# Substitutions in a minibinder against a probable chorismate pyruvate-lyase

The target was a probable chorismate pyruvate-lyase from Pseudoalteromonas.

Target sequence: MLTFPLDISSHWHQNFTHLDATHSEWLLETGSLTAKLKHTFTEFSVQVLSEKHIKLNANQADVMGIEQQEVLCREVILYGDSKPRVYAQSWIPLAPLSENSLFLSLGERPLGEFIFQHPDLVRENLMITDFSQHAALQSLLTSLSIDESAIAARRSVFHLADLKLMVCEAFLPGAFE

Starting binder, the first baseline: MEFYKNKSPEEKKRIDNAYELMYLILNAKDKGDEERFEKLVEIAKKKVSKKQYLFIMLVVFIF

Co-folded model of the target and the binder:
Amino acid sequence: MLTFPLDISSHWHQNFTHLDATHSEWLLETGSLTAKLKHTFTEFSVQVLSEKHIKLNANQADVMGIEQQEVLCREVILYGDSKPRVYAQSWIPLAPLSENSLFLSLGERPLGEFIFQHPDLVRENLMITDFSQHAALQSLLTSLSIDESAIAARRSVFHLADLKLMVCEAFLPGAFE
Amino acid sequence: MEFYKNKSPEEKKRIDNAYELMYLILNAKDKGDEERFEKLVEIAKKKVSKKQYLFIMLVVFIF
Repeated sequence: MLTFPLDISSHWHQNFTHLDATHSEWLLETGSLTAKLKHTFTEFSVQVLSEKHIKLNANQADVMGIEQQEVLCREVILYGDSKPRVYAQSWIPLAPLSENSLFLSLGERPLGEFIFQHPDLVRENLMITDFSQHAALQSLLTSLSIDESAIAARRSVFHLADLKLMVCEAFLPGAFE
Repeated sequence: MEFYKNKSPEEKKRIDNAYELMYLILNAKDKGDEERFEKLVEIAKKKVSKKQYLFIMLVVFIF
């Protein structure tokens, strides 16, 4: 099982000026990446690599602006036309499942699939990096028969009042072809 | 899960049911089973708290 390093490091930055057109299109996508993959490719599927409870260390908790706590760490590969395109990892604090009250304005209609139209939903601090020689990903790339080691990745923290989760997507070599 | 160890048995059952629903909804979405997905989402709307439902939808749709 692979844990992608998602703590704050000098490699995470917000300088997008060096992205080529293809990387810019994918890394800076403001909508659903799943929808983009389904629109771009004929076939789409998900492989769940891991769903584990982990306890965030201080640096990891700081990425999300929360206290150290246990989160669900979910790791997946998104496939397009039978090729691995994206490795995704998310940190999902589970405390909201134990709470019964919410102080959000929800509007007049239930949210459901329209949660991205909620006026209080914020995608905070999109950051990018280039993990060209990342040891943790080498094992994954080898298992997928990918010889190249260069990847580009993005990281975001989503907020909806006191609800937070972190998502990181690494675009695997050949993802855009 | 550690976050509910001080809860009553009834509260723990409600939390476990919400967690199970979240997992089932994720699984249905991951497999592209739209009919099962929609059915499970409707069950969640009726069975879980408003905060739980909002959180589940955030988790499910964030990709």

All structures and outcomes here were predicted by a model, and none was tested experimentally.

## p.Asp30Trp, p.Lys50Val and p.Leu54Val

The first mutant changed three binder residues. Asp30, in helix 2, had formed a salt bridge with target Arg74. In helix 4, Lys50 had grazed target Leu102, while Leu54 had sat among target leucines including Leu104, Leu111 and Leu160.

The computed result was far weaker binding, with no reliable pose. Losing the salt bridge or shortening the leucine could have been responsible, but the effects could not be separated.

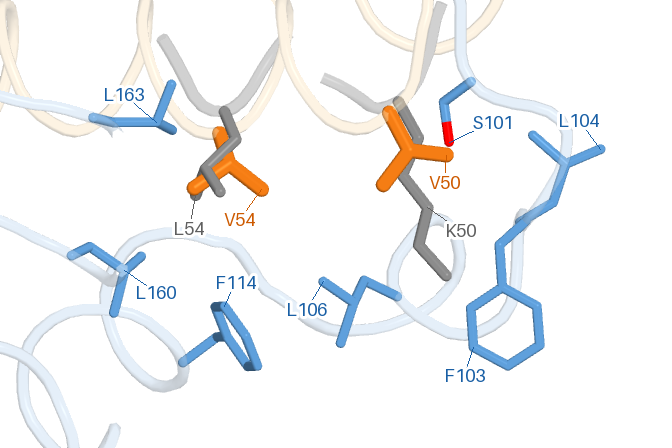
Binder p.Leu54Val and p.Lys50Val near target Leu104, Leu106 and Leu160, with old side chains gray, new ones orange and target residues blue. Throughout, dashed lines are the polar contacts of just the one model drawn; some don't hold up in repeat predictions, and the text doesn't count them.

## p.Phe3Trp

Binder Phe3, in helix 1, had rested against target Leu94 and Ser98. With tryptophan there, the binder was predicted to be a far weaker hit than the baseline. It could not be placed with confidence, so no contacts explained the loss.

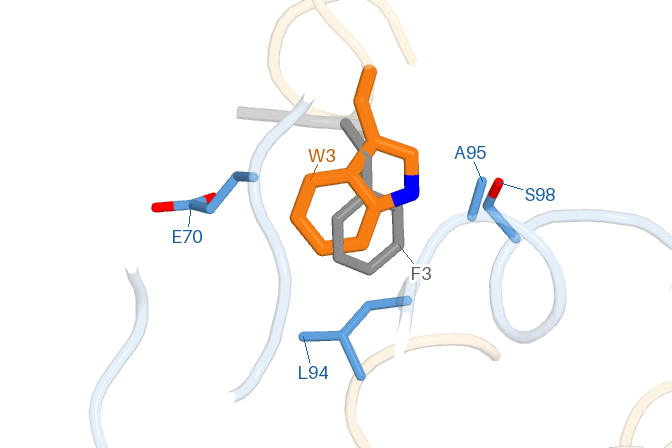
Binder p.Phe3Trp, overlaid on the baseline pose, near target Leu94, Ala95 and Ser98.

## p.Phe63Val

The binder's last residue, Phe63, had touched target Ala88 and Val167 and hydrogen-bonded through its backbone to target Ser32. The predicted outcome of valine was a gain of affinity, and this mutant became the baseline.

Val63 lay against a different patch, target Arg74, Ser90 and Ile92. Binder Leu58 also reached target Leu160, although binder Lys51 lost its salt bridge to target Asp162. The smaller nonpolar side chain may have let the end of helix 4 seat better.

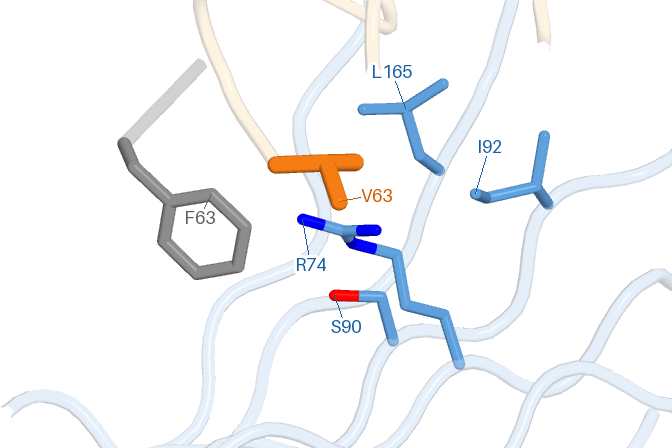
Binder p.Phe63Val near target Arg74, Ser90 and Ile92, with the old binder overlaid on the new pose.

## p.Met22Ile

Binder Met22, in helix 2, had only brushed target Leu72 and Leu94. The isoleucine form was predicted to grip the target less tightly. Ile22 met target Leu97 and its helix neighbours gained contacts, so the contacts did not explain the decline.

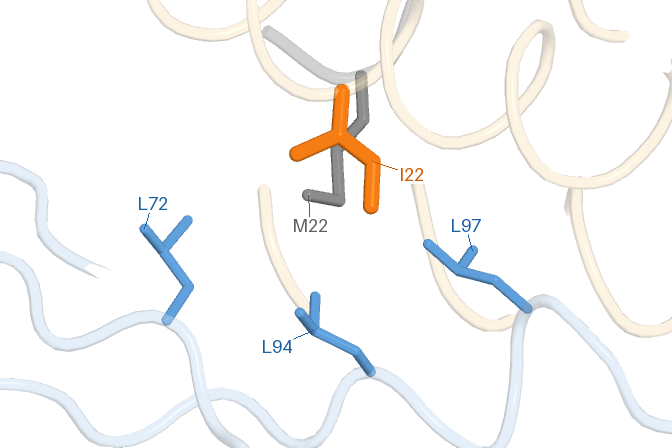
Binder p.Met22Ile near target Leu72, Leu94 and Leu97.

## p.Gln52Phe

Binder Gln52, in helix 4, had leaned on target Leu97 and hydrogen-bonded to its backbone. With phenylalanine, the modelled interaction lost much of its strength, and no dependable pose emerged. A phenyl ring cannot replace an amide's hydrogen bond, so the substitution probably removed an anchor while adding awkward bulk.

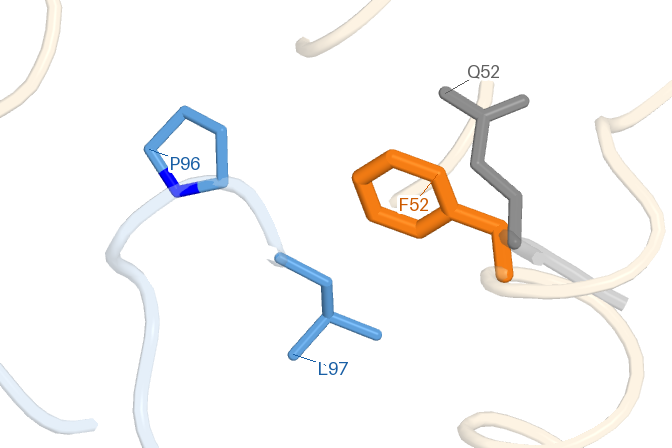
Binder p.Gln52Phe beside target Pro96 and Leu97.

## p.Lys7Tyr, p.Lys51Arg and p.Val63Asn

In the binder, loop residue Lys7 had grazed target Ser98, and Lys51 in helix 4 had touched target Pro96 and Leu102 and bonded to the backbone of target Ser101. Val63 had contacted target Arg74, Ser90 and Ile92.

In the model, these substitutions left the binder about as good at binding, and the baseline stayed. Tyr7 and Asn63 hydrogen-bonded to target Ser98 and Ser90 respectively, and Arg51 formed a salt bridge with target Asp162. The new polar contacts may merely have offset lost packing.

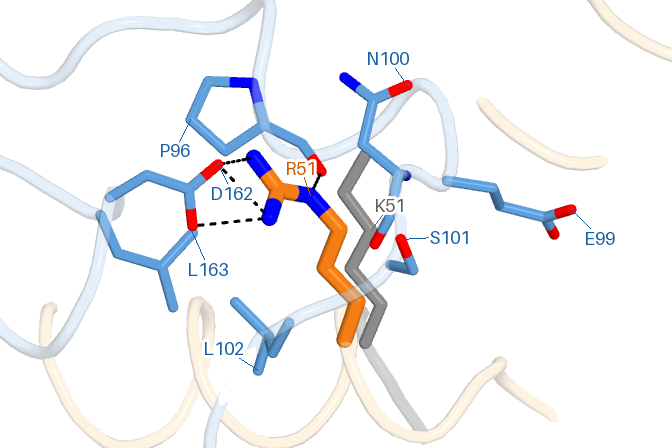
Binder p.Lys51Arg near target Ser101, Leu102 and Asp162.

## p.Phe61Asn

Binder Phe61, late in helix 4, had covered target Gly112, Glu113 and Ile115. Computed binding was essentially unaltered with asparagine, which was not kept. Asn61 still touched target Gly112 and Ile115, suggesting that this surface did not require an aromatic ring.

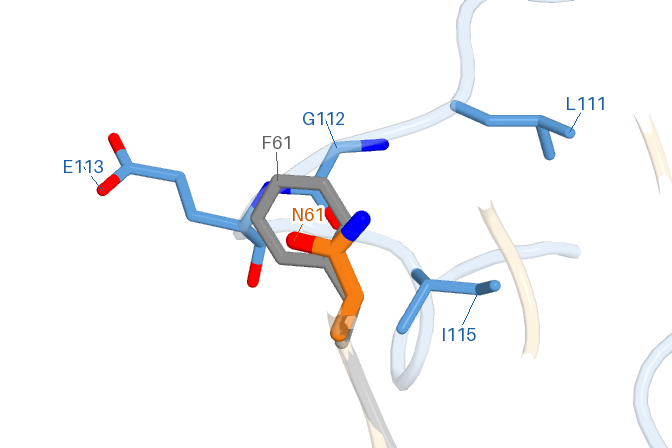
Binder p.Phe61Asn near target Gly112, Glu113 and Ile115.

## p.Phe61Lys

Lysine next replaced the same ring over target Gly112, Glu113 and Ile115. This mutant was a weaker predicted hit than the baseline. Lys61 only skimmed target Pro119 and Leu121, and binder Lys51 lost its hydrogen bond to target Ser101. Since asparagine had been tolerated, leaving the original patch was a likelier cause than polarity alone.

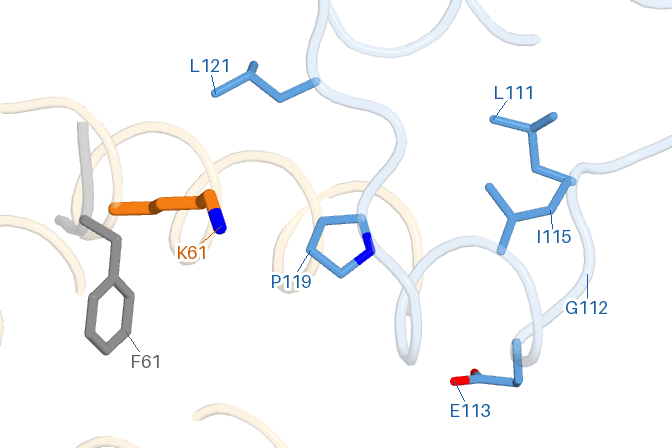
Binder p.Phe61Lys near target Gly112, Ile115, Pro119 and Leu121.

## p.Val59Gly

Binder Val59, in helix 4, had nestled against target Ile92 and Leu165. The prediction for glycine was a large loss of affinity, without a trustworthy pose. Glycine offers no side chain for packing and tends to destabilize helices, and either effect could have mattered.

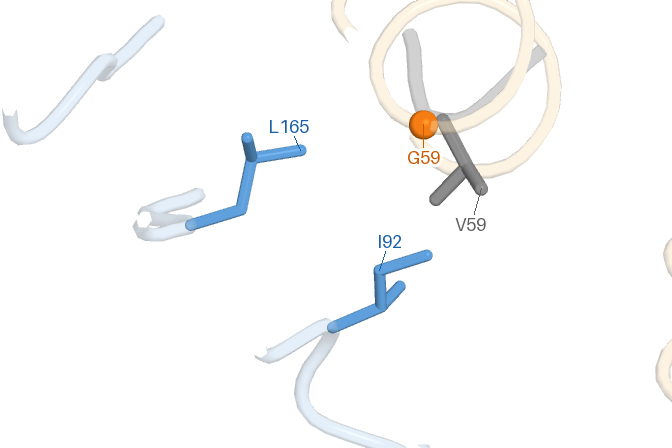
Binder p.Val59Gly beside target Ile92 and Leu165.

## p.Ile15Trp

Binder Ile15, in helix 2, had pressed on target Leu97 and Ser98. The tryptophan form was expected to hold the target less tightly. Trp15 gave up both contacts and only grazed target Leu94, while binder Leu54 lost target Leu106. The indole was probably too large for the space isoleucine had filled.

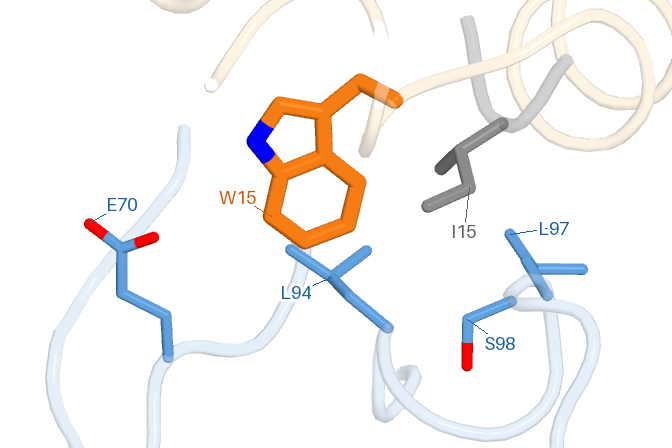
Binder p.Ile15Trp near target Leu94, Leu97 and Ser98.

## p.Phe3Trp in the Val63 background

In the baseline carrying Val63, binder Phe3 had touched only target Leu94. With tryptophan, the modelled interaction gained strength, and the mutant became the baseline.

Trp3 spread across target Leu94, Ala95 and Ser98, and binder Arg14 reached target Glu99. The broader ring plausibly helped here, yet the same substitution had fared far worse alongside Phe63. Its value may have depended on how the binder's other end was seated.

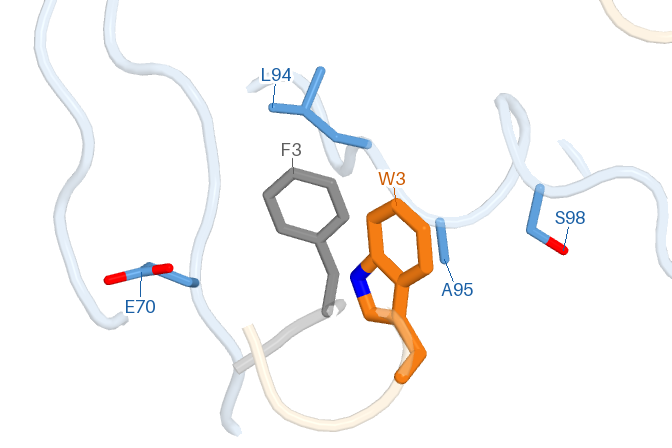
Binder p.Phe3Trp near target Glu70, Leu94, Ala95 and Ser98.

## p.Met22Glu, p.Phe55Leu and p.Phe61Asn

Binder Met22 had lightly touched target Leu72 and Leu94. In helix 4, Phe55 had sat among target Ile92, Pro96, Leu97 and Leu163, and Phe61 against target Glu113 and Ile115.

The model made this mutant far worse at binding and gave no reliable pose. Asn61 alone had been tolerated in an earlier baseline, casting suspicion on the charge near target leucines or the lost ring at 55, but neither was isolated.

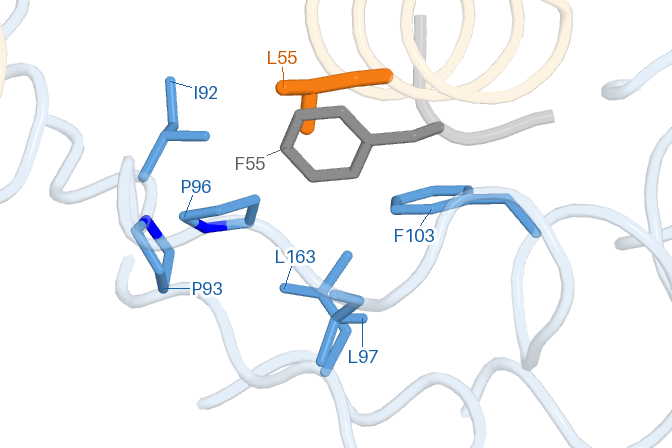
Binder p.Phe55Leu near target Ile92, Pro96, Leu97 and Leu163.

## p.Leu54Trp

In this baseline, binder Leu54 had made only glancing contact with target Leu106. Much weaker binding was computed for tryptophan, and the pose was uncertain. Sparse contact need not mean free space, and the rigid indole may not have fitted among the target's leucines.

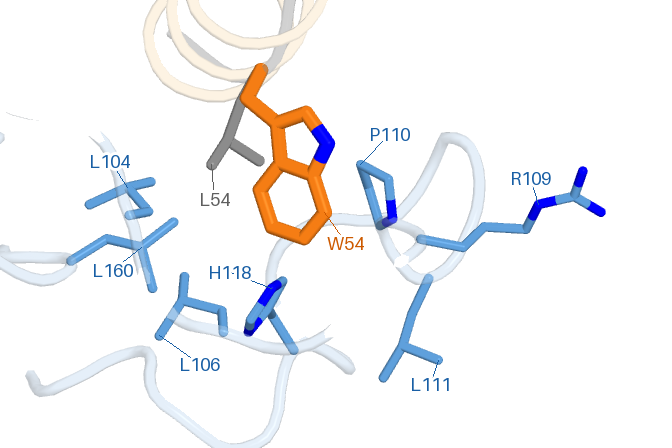
Binder p.Leu54Trp, overlaid on the baseline pose, near target Leu104, Leu106 and Leu111.

## p.Asn17Leu, p.Phe55Val and p.Leu58Phe

Binder Asn17, in helix 2, had made no lasting target contact. Phe55 had touched target Ile92, Pro96, Leu97 and Leu163, and Leu58, a helical turn away, had met target Ile115, Leu163 and Leu165. The mutant was a stronger predicted hit and became the baseline.

Phe58 lay along the target strands, against Phe158, His159, Leu160, Leu163, Lys164 and Leu165. Val55 retained target Pro96, Leu97 and Leu163, while Leu17 made no steady contact. Moving the ring from 55 to 58 may have filled this hydrophobic surface better, though no single substitution could take the credit.

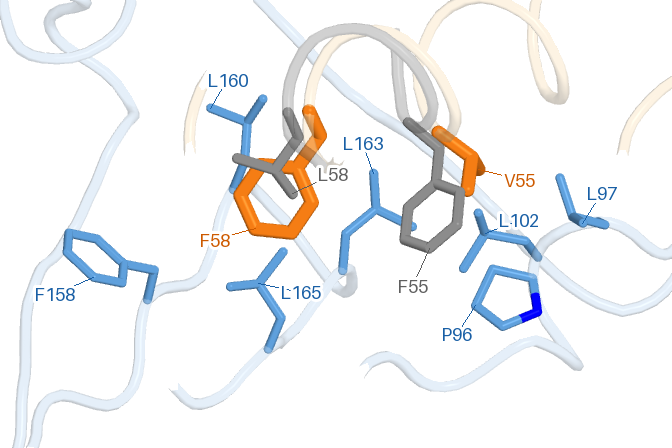
Binder p.Leu58Phe and p.Phe55Val near target Pro96, Phe158, Leu163 and Leu165.

## p.Ile56Ser

Binder Ile56, in helix 4, had just reached target Leu97. Serine brought no appreciable change in predicted affinity and was not kept. Ser56 made the same marginal contact, suggesting that this position contributed little to the interface.

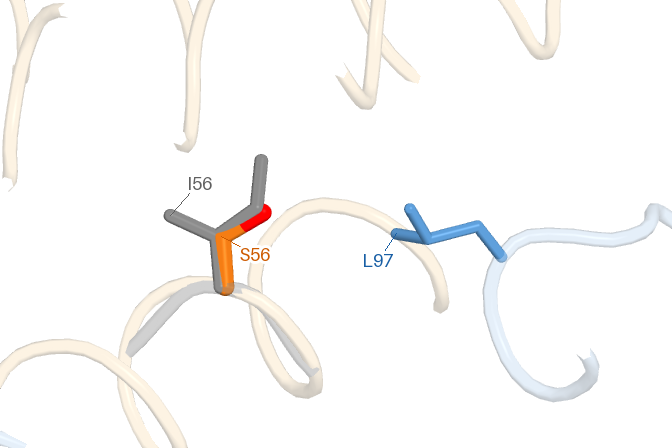
Binder p.Ile56Ser beside target Leu97.

## p.Val55Phe

This substitution restored phenylalanine where binder Val55 had touched target Pro96, Leu97 and Leu163. That form was predicted to grip far less tightly, with no convincing pose. Phe55 had been accommodated beside Leu58, so rings at both 55 and 58 probably overcrowded the site.

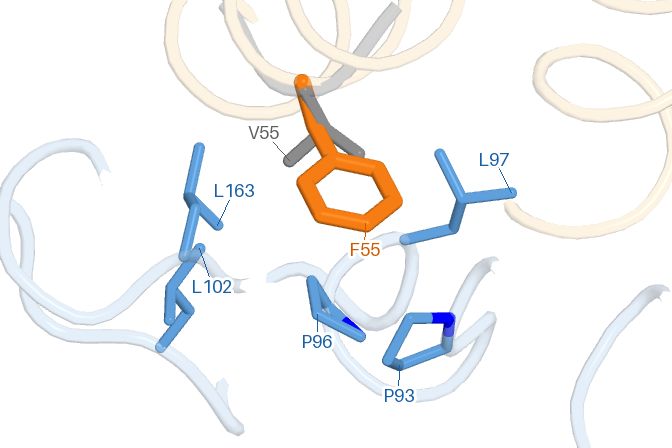
Binder p.Val55Phe, overlaid on the baseline pose, near target Pro96, Leu97 and Leu163.

## p.Phe61Tyr

Binder Phe61 had again lain over target Gly112, Glu113 and Ile115. With tyrosine, the modelled interaction kept roughly its strength, and the baseline stood. Tyr61 touched the same residues, and its hydroxyl apparently added nothing useful.

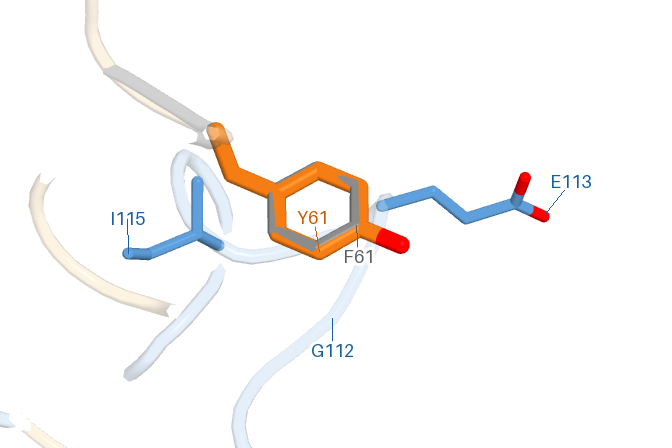
Binder p.Phe61Tyr near target Gly112, Glu113 and Ile115.

## p.Tyr23Met

Binder Tyr23, in helix 2, had rested on target Glu51. In the model, methionine appeared to leave the binder better at binding, and it was carried forward. Met23 kept that contact and added target Leu72, perhaps because a flexible nonpolar chain could reach where the rigid ring had not.

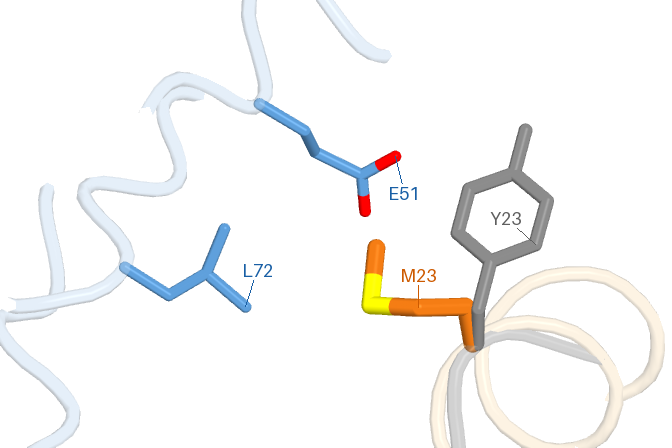
Binder p.Tyr23Met beside target Glu51 and Leu72.

## p.Trp3Phe, p.Glu11Leu and p.Ser49Asp

Binder Trp3 had covered target Leu94, Ala95 and Ser98, whereas binder Glu11 in helix 2 and Ser49 in a loop had lacked steady contacts. Computed binding was about the same, so the baseline was retained.

Phe3 kept the tryptophan's partners and added backbone hydrogen bonds to target Glu70 and Ser98, while Leu11 and Asp49 stayed off the interface. Those bonds may have compensated for the smaller ring.

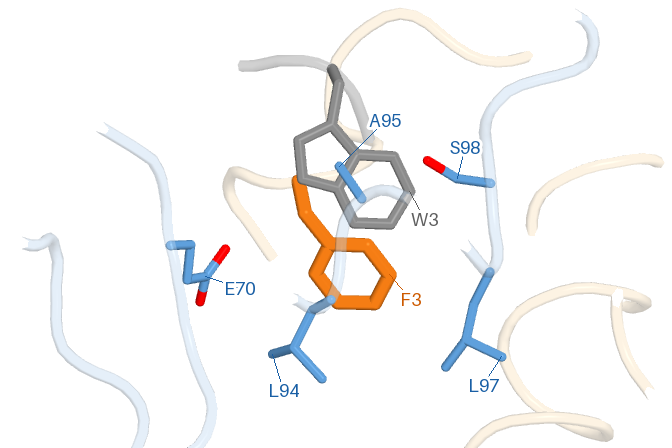
Binder p.Trp3Phe near target Glu70, Leu94 and Ser98, with the old binder overlaid on the new pose.

## The final design and what the predictions favored

The best design carried p.Phe3Trp, p.Asn17Leu, p.Tyr23Met, p.Phe55Val, p.Leu58Phe and p.Phe63Val, and was predicted to bind far better than the start.

Final sequence: MEWYKNKSPEEKKRIDLAYELMMLILNAKDKGDEERFEKLVEIAKKKVSKKQYLVIMFVVFIV

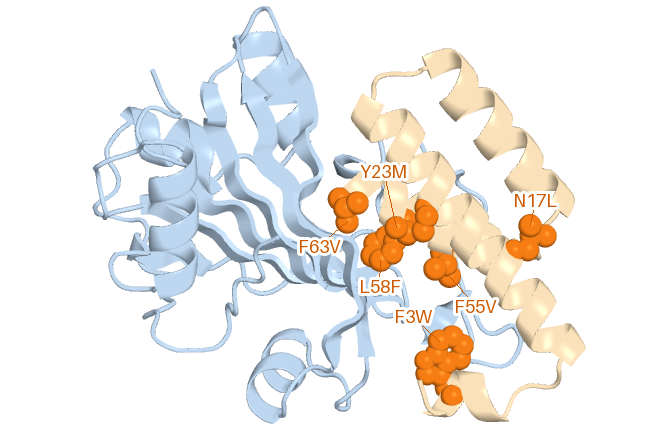
The final complex, with the target pale blue, the binder pale orange and side chains differing from the start as orange spheres.

The predictions favored a closely fitted hydrophobic face on binder helix 4: leucine at 54, valine at 55 paired with phenylalanine at 58 against the target strands, and valines at 59 and terminal 63 against target Ile92. Elsewhere they favored isoleucine at 15, methionine at 22 and 23, and an aromatic ring at 3, whose preferred size depended on the background.

Polar contacts flanked this face. Binder Gln52 bonded to the backbone of target Leu97, binder Tyr19 bonded to target His53, and binder Asp30 and Arg14 paired with target Arg74 and Glu99 respectively. Of these, only Gln52 was substituted alone, and the model strongly preferred keeping it.

Binder position 56 tolerated serine, and 61 tolerated asparagine or tyrosine but not lysine. The predictions disfavored tryptophan at 15 or 54, phenylalanine at 52, glycine at 59, and rings at both 55 and 58.